# Fitting a minibinder to a TetR-type surface

How does a small protein cover a greasy patch that is bordered by charge? That was the problem posed by this site on an HTH tetR-type domain-containing protein. Leucine, isoleucine and phenylalanine offered hydrophobic surface, but glutamates and an arginine lay close by, and charged groups are costly to bury without a partner.

The target had this sequence: MPKIVDHDKRREEIALKATEVFLEYGYKNVGMRQLCEQLGMSKSAVYYYYKSKDELFRAATEAIVNFDAGALAHQPLVAEASFEQRVENFVLIYQQVAPRYFQEMQLVSDYIQVIGLENVADDPCMVLANQKYTVMLASYVSANHSRELYTLMLGLLNHQLMMGKELGKEYVSAQVKRYLGEPHR

The starting minibinder, 69 residues long, had this one: SMYEATYLSNAGLEKLIKELEAAIEAIDNADDTDANRAERRQLMFKLIFVRRGLRHRRRQSARRQGLPV

Modelled complex:
Amino acid sequence: MPKIVDHDKRREEIALKATEVFLEYGYKNVGMRQLCEQLGMSKSAVYYYYKSKDELFRAATEAIVNFDAGALAHQPLVAEASFEQRVENFVLIYQQVAPRYFQEMQLVSDYIQVIGLENVADDPCMVLANQKYTVMLASYVSANHSRELYTLMLGLLNHQLMMGKELGKEYVSAQVKRYLGEPHR
Amino acid sequence: SMYEATYLSNAGLEKLIKELEAAIEAIDNADDTDANRAERRQLMFKLIFVRRGLRHRRRQSARRQGLPV
């Protein structure tokens, strides 16, 4: 059993716990002091790993995206996946994100209010998240339609919020099949 | 999966929390491999989310019983 602090593991644990704080309290009105308090850690302990709220928020953003990618950990890549497996891969991503989508969109909206809408396209956190989801869809669902699939994913996620209930696996599957050009017949 | 967790009762969520805690402890006692680190991150995130969900359900229950918000 190691008796020495594993700094990489500790850094990851702080980022994971920070996701909870940001999802609960948002970005705008949370300072590093409140973050440390909510994490149950001293200021010096947290600052050893993260020099600012923005650095910690970036790490939390990456932790969320990496968690969502975990839905595909045992799934075939698009080159080796059947049509049905590619549809399933889309559904798995949707099902991984959907339970947290409202809280995540509240956090994203709060963040955009701080950085300004005009700065979203070049913001490192926004670019990281958008690129990772697009790559995930390209790698596991369709290389040729990843942008359209990302649009569809966001649409379905927002639709389930507007309905106040999950859309159902069959409905989601049917929507993605239209983009993939289902082998009719 | 986290999607399936949304259908559990409060007692079911408590049981799931215990199972996640036990799984994380098992990994902490196992070899420090890249695969184990990745699995640990997945379990930790699930645990955080499930704990948060249970807290929110209990808060909503208190509101329906007319308790101050």

Nothing here was measured: every structure and every outcome came from computational prediction.

At the start, the binder's third helix laid Met44, Phe45, Ile48 and Phe49 across the target's surface around Leu16, Phe67 and Arg100, while its arginines met nearby acidic groups. Its first helix reached the target's Gln95, Pro99 and Glu166. In each round, a script made replacements in the best design so far, which I will call the baseline.

## Round 1: p.Gln42Met/p.Lys46Trp

The predicted effect of p.Gln42Met/p.Lys46Trp on binding was negative, and the baseline stayed. Both original residues, on the binder's third helix, had rested against the target's Phe67, and Gln42 had also hydrogen-bonded to its backbone. Methionine cannot donate that bond, and tryptophan may have been too bulky. The variant could not be placed reliably, however, so both explanations remained guesses.

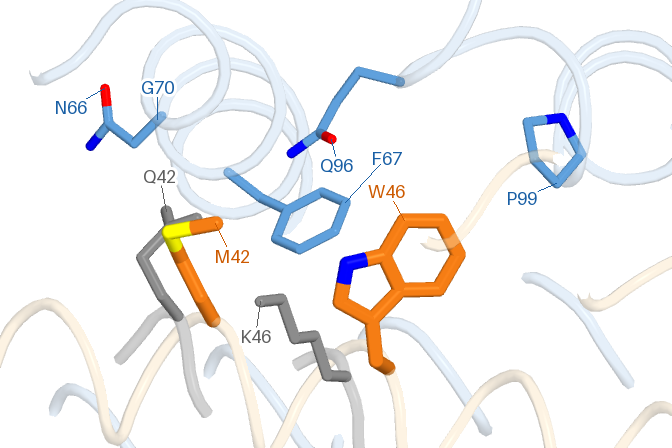
The p.Gln42Met/p.Lys46Trp replacements, with old side chains in gray, new ones in orange, and target residues including Asn66, Phe67 and Gly70 in blue. Dashes in these pictures mark polar contacts in a single prediction; the text counts only contacts that most of the models share.

## Round 2: p.Phe45Met

Predicted affinity for the target after p.Phe45Met was greatly improved, and this variant became the baseline. From the middle of the third helix, Phe45 had touched the target's Leu16, Thr19, Ile64, Phe67 and Arg100. Methionine kept that company, except that it exchanged Arg100 for Ala63.

The binder's Phe49 also gained contact with the target's Leu23 and Phe67, and the binder's Arg55 paired with the target's Glu24. My reading is that a flexible, nonpolar chain fitted this patch better than a rigid ring and let the helix settle.

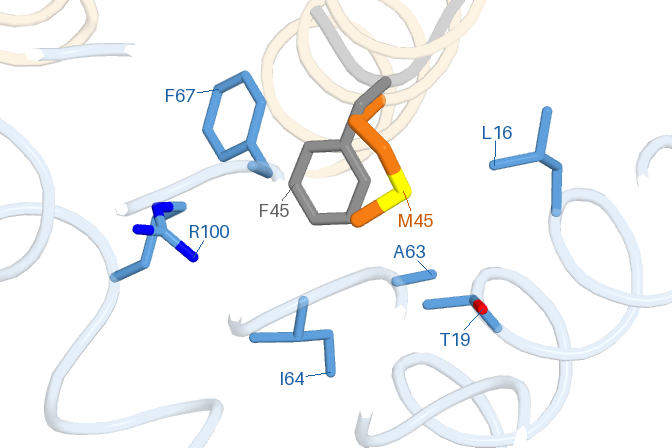
The p.Phe45Met replacement among the target's Leu16, Thr19, Ala63, Ile64, Phe67 and Arg100.

## Round 3: p.Met44Asn/p.Phe49Lys

Next came p.Met44Asn/p.Phe49Lys, and the prediction was sharply reduced binding, so neither replacement was kept. On the third helix, Met44 had covered the target's Leu16, while Phe49 had lain against the target's Leu23, Phe67 and Arg100. With both made polar, no dependable bound arrangement emerged. Lost hydrophobic packing was the likely cause, although this round could not divide the blame.

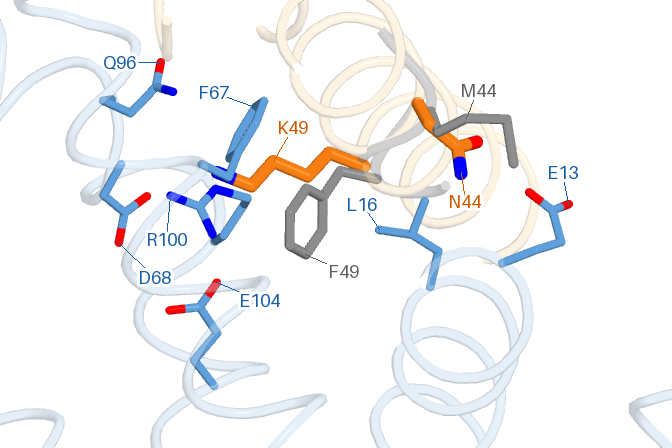
The p.Met44Asn/p.Phe49Lys variant laid onto the earlier design's pose, with target residues including Leu16, Phe67 and Arg100.

## Round 4: p.Ile48Ala/p.Phe49Val

Grafting p.Ile48Ala/p.Phe49Val onto the baseline greatly loosened its modelled grip, and the pair was dropped. The binder's Ile48 had leaned on the target's Glu20, next to the patch that its own Phe49 covered. Both replacements were nonpolar but smaller, and the binder again lacked a reliable placement. That suggested that this stretch needed reach as well as hydrophobic character.

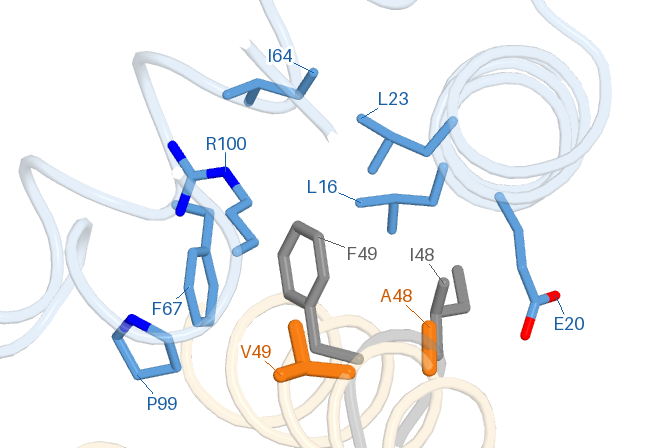
The p.Ile48Ala/p.Phe49Val replacements with target residues including Leu16, Glu20, Leu23 and Phe67.

## Round 5: p.Thr6Ser/p.Tyr7Lys

The computed effect of p.Thr6Ser/p.Tyr7Lys on binding was positive, and both joined Met45 in the baseline. On the first helix, Ser6 sat against the target's Pro99, as threonine had. Tyr7 had only grazed the target's Glu166, whereas Lys7 formed a salt bridge with that loop residue.

Elsewhere, the binder's Met2 and Phe49 picked up the target's Gln96 and Ile64, respectively. The charge pairing offered a plausible explanation, but neither replacement was tested alone.

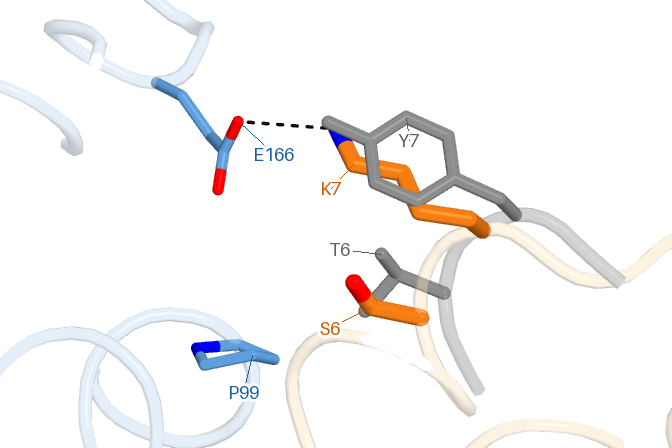
The p.Thr6Ser/p.Tyr7Lys replacements beside the target's Pro99 and Glu166.

## Round 6: p.Tyr3Val/p.Phe49His

Expected affinity after p.Tyr3Val/p.Phe49His was much reduced, and the baseline stood. Tyr3, on the first helix, had touched the target's Gln95 and Glu166, but valine held no lasting contact. His49 only brushed the target's Glu20, leaving the Leu23, Ile64, Phe67 and Arg100 that phenylalanine had covered.

The whole binder shifted, and its first helix lost contacts with the target's Gln96, Pro99 and Arg100. A smaller, more polar ring may have suited the hydrophobic patch poorly, though the valine could have contributed.

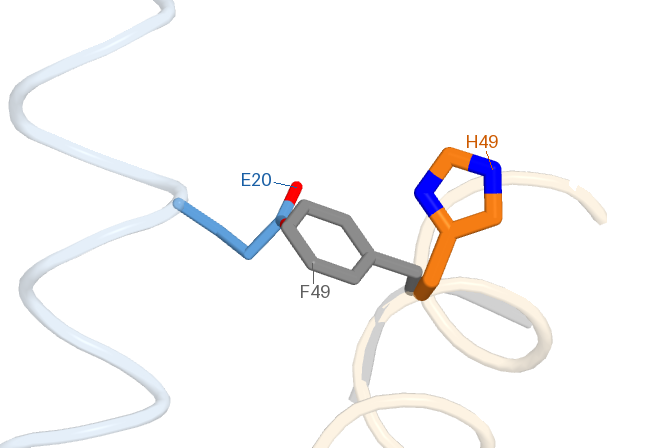
The p.Phe49His replacement near the target's Glu20, with the old binder laid onto the new pose.

## Round 7: p.Phe49Lys

For p.Phe49Lys on its own, the predicted call was reduced binding, so phenylalanine stayed. Lysine left the hydrophobic patch and lay against the target's Glu20. The binder moved, and its Met2 lost the target's Phe67, Gln96 and Arg100. A new salt bridge from the binder's Asp28 to the target's Lys9 evidently did not compensate.

This round isolated position 49. I infer that its ring helped hold the whole binder in register, including the first helix.

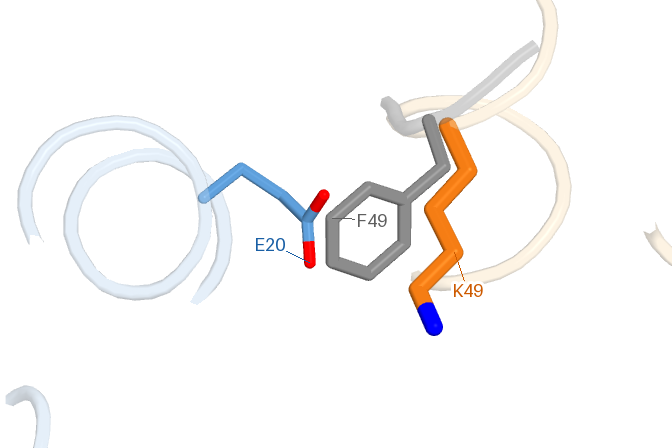
The p.Phe49Lys replacement near the target's Glu20, with the old binder superimposed on the new pose.

## Round 8: p.Arg41Leu/p.Gln42Arg

Adding p.Arg41Leu/p.Gln42Arg to the baseline loosened its predicted hold, and the pair was set aside. Early in the third helix, Leu41 traded arginine's salt bridge with the target's Glu12 for packing against Leu16. The binder's Arg42 still touched the target's Phe67 but lacked glutamine's backbone hydrogen bond. The added nonpolar contact apparently did not repay the lost polar interactions.

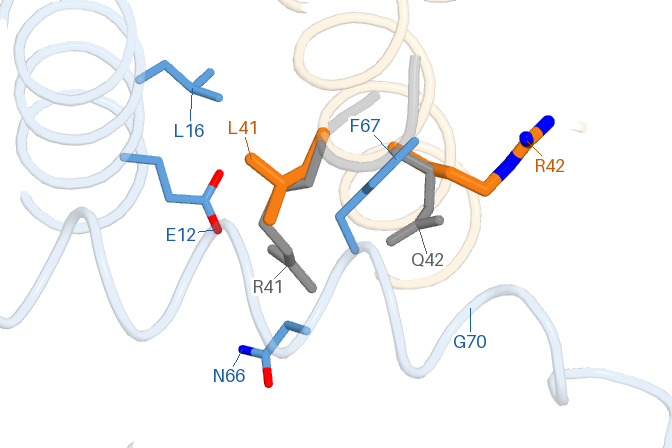
The p.Arg41Leu/p.Gln42Arg replacements with target residues including Glu12, Leu16 and Phe67.

## Round 9: p.Tyr3Val/p.Arg41His

The modelled effect of p.Tyr3Val/p.Arg41His on binding was about neutral, and the baseline was retained. This time Val3 kept tyrosine's contacts with the target's Gln95 and Glu166 and added Pro99. His41 replaced the salt bridge to the target's Glu12 with a hydrogen bond, bonded to the backbone of Ala63, and nestled against Ala63 and Asn66.

Meanwhile, the binder's Gln42 moved its hydrogen bond along the target's backbone, from Phe67 to Asn66. Gains and losses seemed to balance.

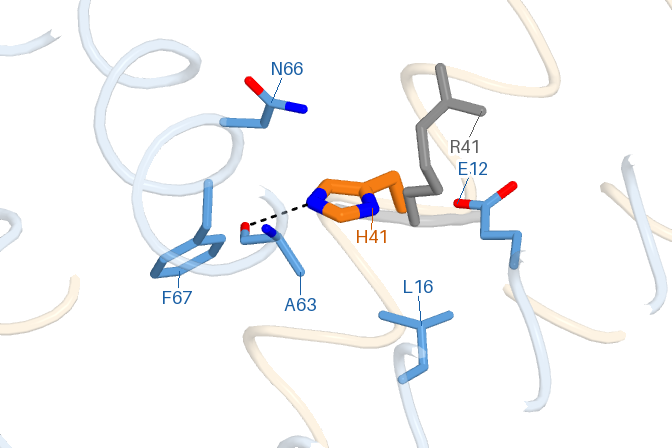
The p.Arg41His replacement with target residues including Glu12, Ala63 and Asn66.

## Round 10: p.Met2Ala/p.Gly53Gln

Computed affinity after p.Met2Ala/p.Gly53Gln was reduced, and neither was carried forward. Near the start of the first helix, Met2 had spanned the target's Phe67, Gln96 and Arg100, of which alanine reached only Gln96. Position 53, on the third helix, made no persistent contact before or after. The contacts pointed toward the shortened side chain, without excluding an indirect effect of the glutamine.

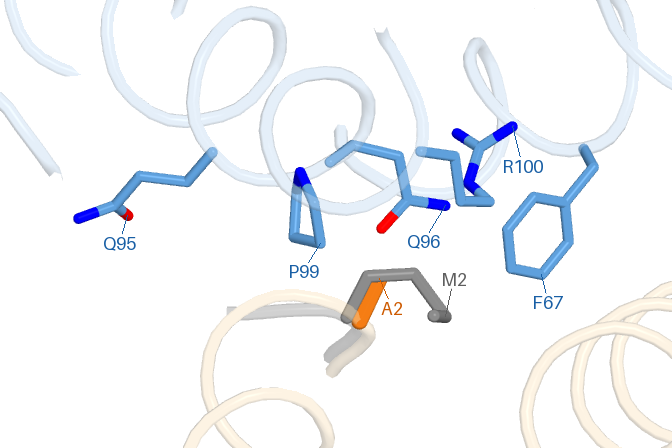
The p.Met2Ala replacement with target residues including Phe67, Gln96 and Arg100.

## Round 11: p.Arg40His

When p.Arg40His was examined, the prediction was essentially no change in binding, and arginine stayed. Arg40, on the third helix, had only skimmed the target's Glu13, and histidine found no steady partner. There was probably little to lose here.

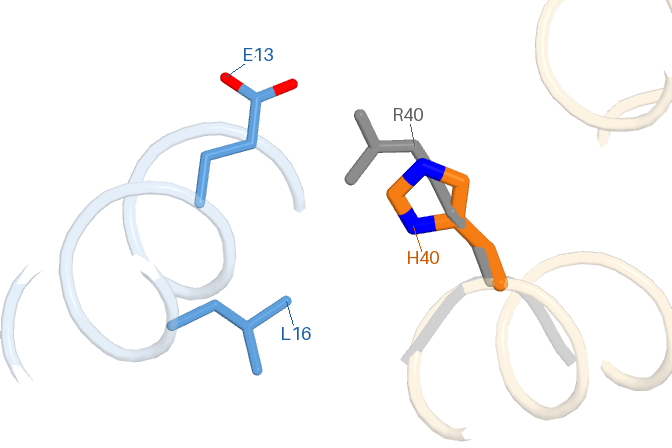
The p.Arg40His replacement beside the target's Glu13 and Leu16.

## Round 12: p.Met2Leu/p.Met45Tyr

Grafting p.Met2Leu/p.Met45Tyr onto the baseline severely weakened its predicted grip, so both methionines remained. Leu2 kept the target's Phe67 and Arg100 and exchanged Gln96 for Pro99. Tyr45 touched the same target residues as methionine, so these local contacts did not explain the size of the drop.

Elsewhere, the binder's Lys7, Met44 and Phe49 lost the target's Glu166, Leu16 and Ile64, respectively. A rigid ring at position 45 may have disturbed the fit, which would agree with round 2, but the leucine's share was unknown.

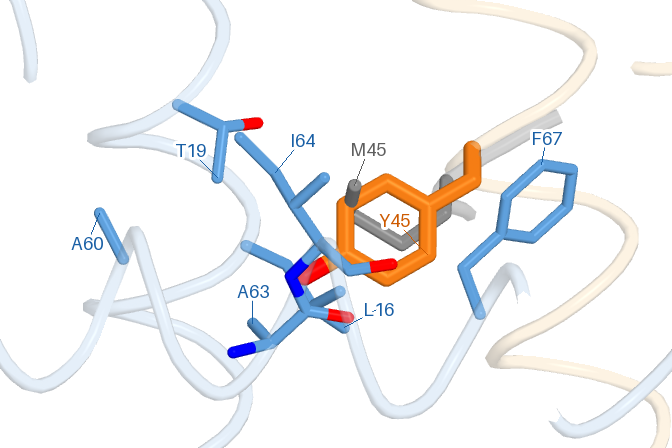
The p.Met45Tyr replacement among target residues including Leu16, Thr19, Ala63, Ile64 and Phe67.

## Round 13: p.Met2Trp/p.Phe49Asp

The expected effect of p.Met2Trp/p.Phe49Asp on binding was strongly negative, and the variant was discarded. Both original side chains had touched the target's Phe67 and Arg100, and without them no trustworthy complex emerged. Aspartate would have brought a short, charged group to a largely hydrophobic patch, while tryptophan may have crowded the first helix.

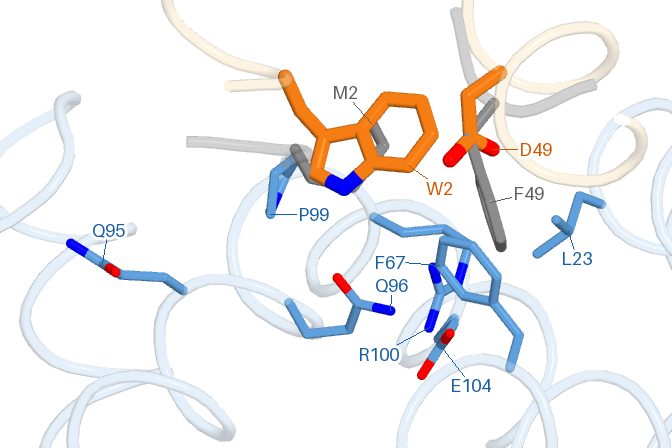
The p.Met2Trp/p.Phe49Asp replacements with target residues including Leu23, Phe67, Gln96 and Arg100.

## Round 14: p.Arg52Val/p.Arg55Lys

Predicted affinity after p.Arg52Val/p.Arg55Lys was improved, and the pair entered the baseline. Farther along the third helix, Arg52 had touched the target's Leu23 and Gln103 and hydrogen-bonded to the Leu23 backbone. Valine gave up that bond and sat against the target's Leu23 and Glu24. Lys55 preserved arginine's salt bridge to Glu24 and also packed against it.

In addition, the binder's Arg51 paired with the target's Glu20, and the binder's Ile48 reached the target's Leu16. Thinning a crowd of arginines may have let the remaining side chains fit better, though neither replacement could be credited alone.

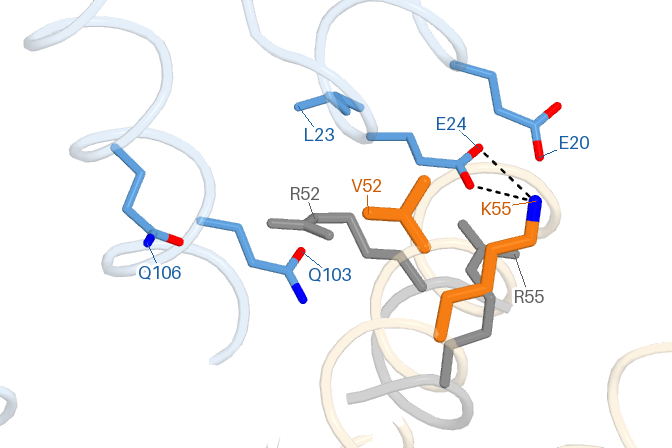
The p.Arg52Val/p.Arg55Lys replacements with target residues including Glu20, Leu23, Glu24 and Gln103.

## Round 15: p.Tyr3His

For p.Tyr3His, the predicted call was roughly unchanged binding, and tyrosine stayed. Histidine still rested on the target's Gln95, and it hydrogen-bonded to Glu166 where tyrosine had packed against it. This first-helix position appeared to accept either kind of contact.

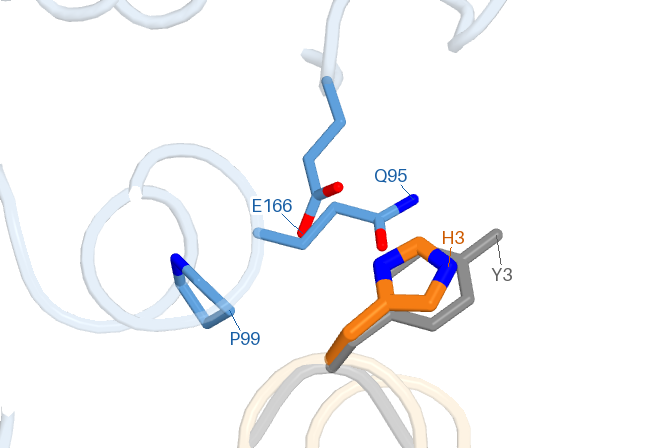
The p.Tyr3His replacement beside the target's Gln95, Pro99 and Glu166.

## The resulting design

The best design of the series carried p.Thr6Ser/p.Tyr7Lys/p.Phe45Met/p.Arg52Val/p.Arg55Lys. It was predicted to bind far better than the start, with a confidently modelled interface.

Its sequence was: SMYEASKLSNAGLEKLIKELEAAIEAIDNADDTDANRAERRQLMMKLIFVRVGLKHRRRQSARRQGLPV

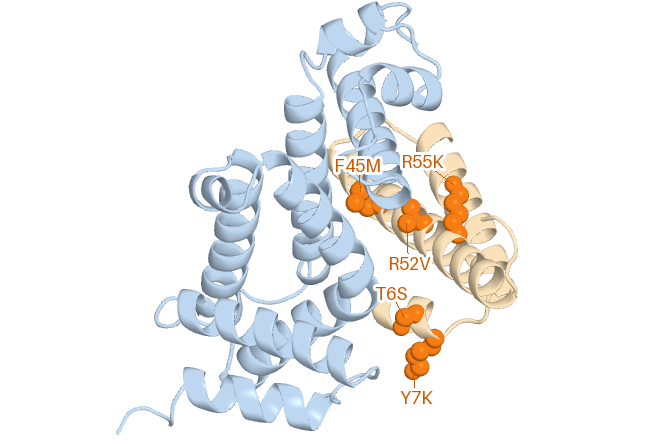
The whole final complex, with the target in pale blue, the binder in pale orange, and side chains that differ from the start as orange spheres.

## What this target wanted from a binder

The predictions favored a hydrophobic center on the binder's third helix. Position 45 did best with flexible methionine against the target's Leu16, Ala63, Ile64 and Phe67. Position 49 did best with phenylalanine against the target's Leu23, Ile64, Phe67 and Arg100. The binder's Met2, Met44 and Ile48 extended that packing, although they were only ever changed alongside other residues.

Around this center, the predictions favored a polar partner for the target's Glu12 at binder position 41, and glutamine at 42 to bond with the target's backbone. They also favored compact Val52 together with Lys55 beside the target's Leu23 and Glu24. The binder's Ser6 and Lys7 helped as a pair, although the salt bridge to the target's Glu166 was not among the final contacts. Binder positions 3 and 40 looked tolerant.

The choices to avoid, on this computed evidence, were an aromatic ring at 45, a charged, polar or small residue at 49, and probably any replacement that shortened Met2 or removed the polar links at 41 and 42.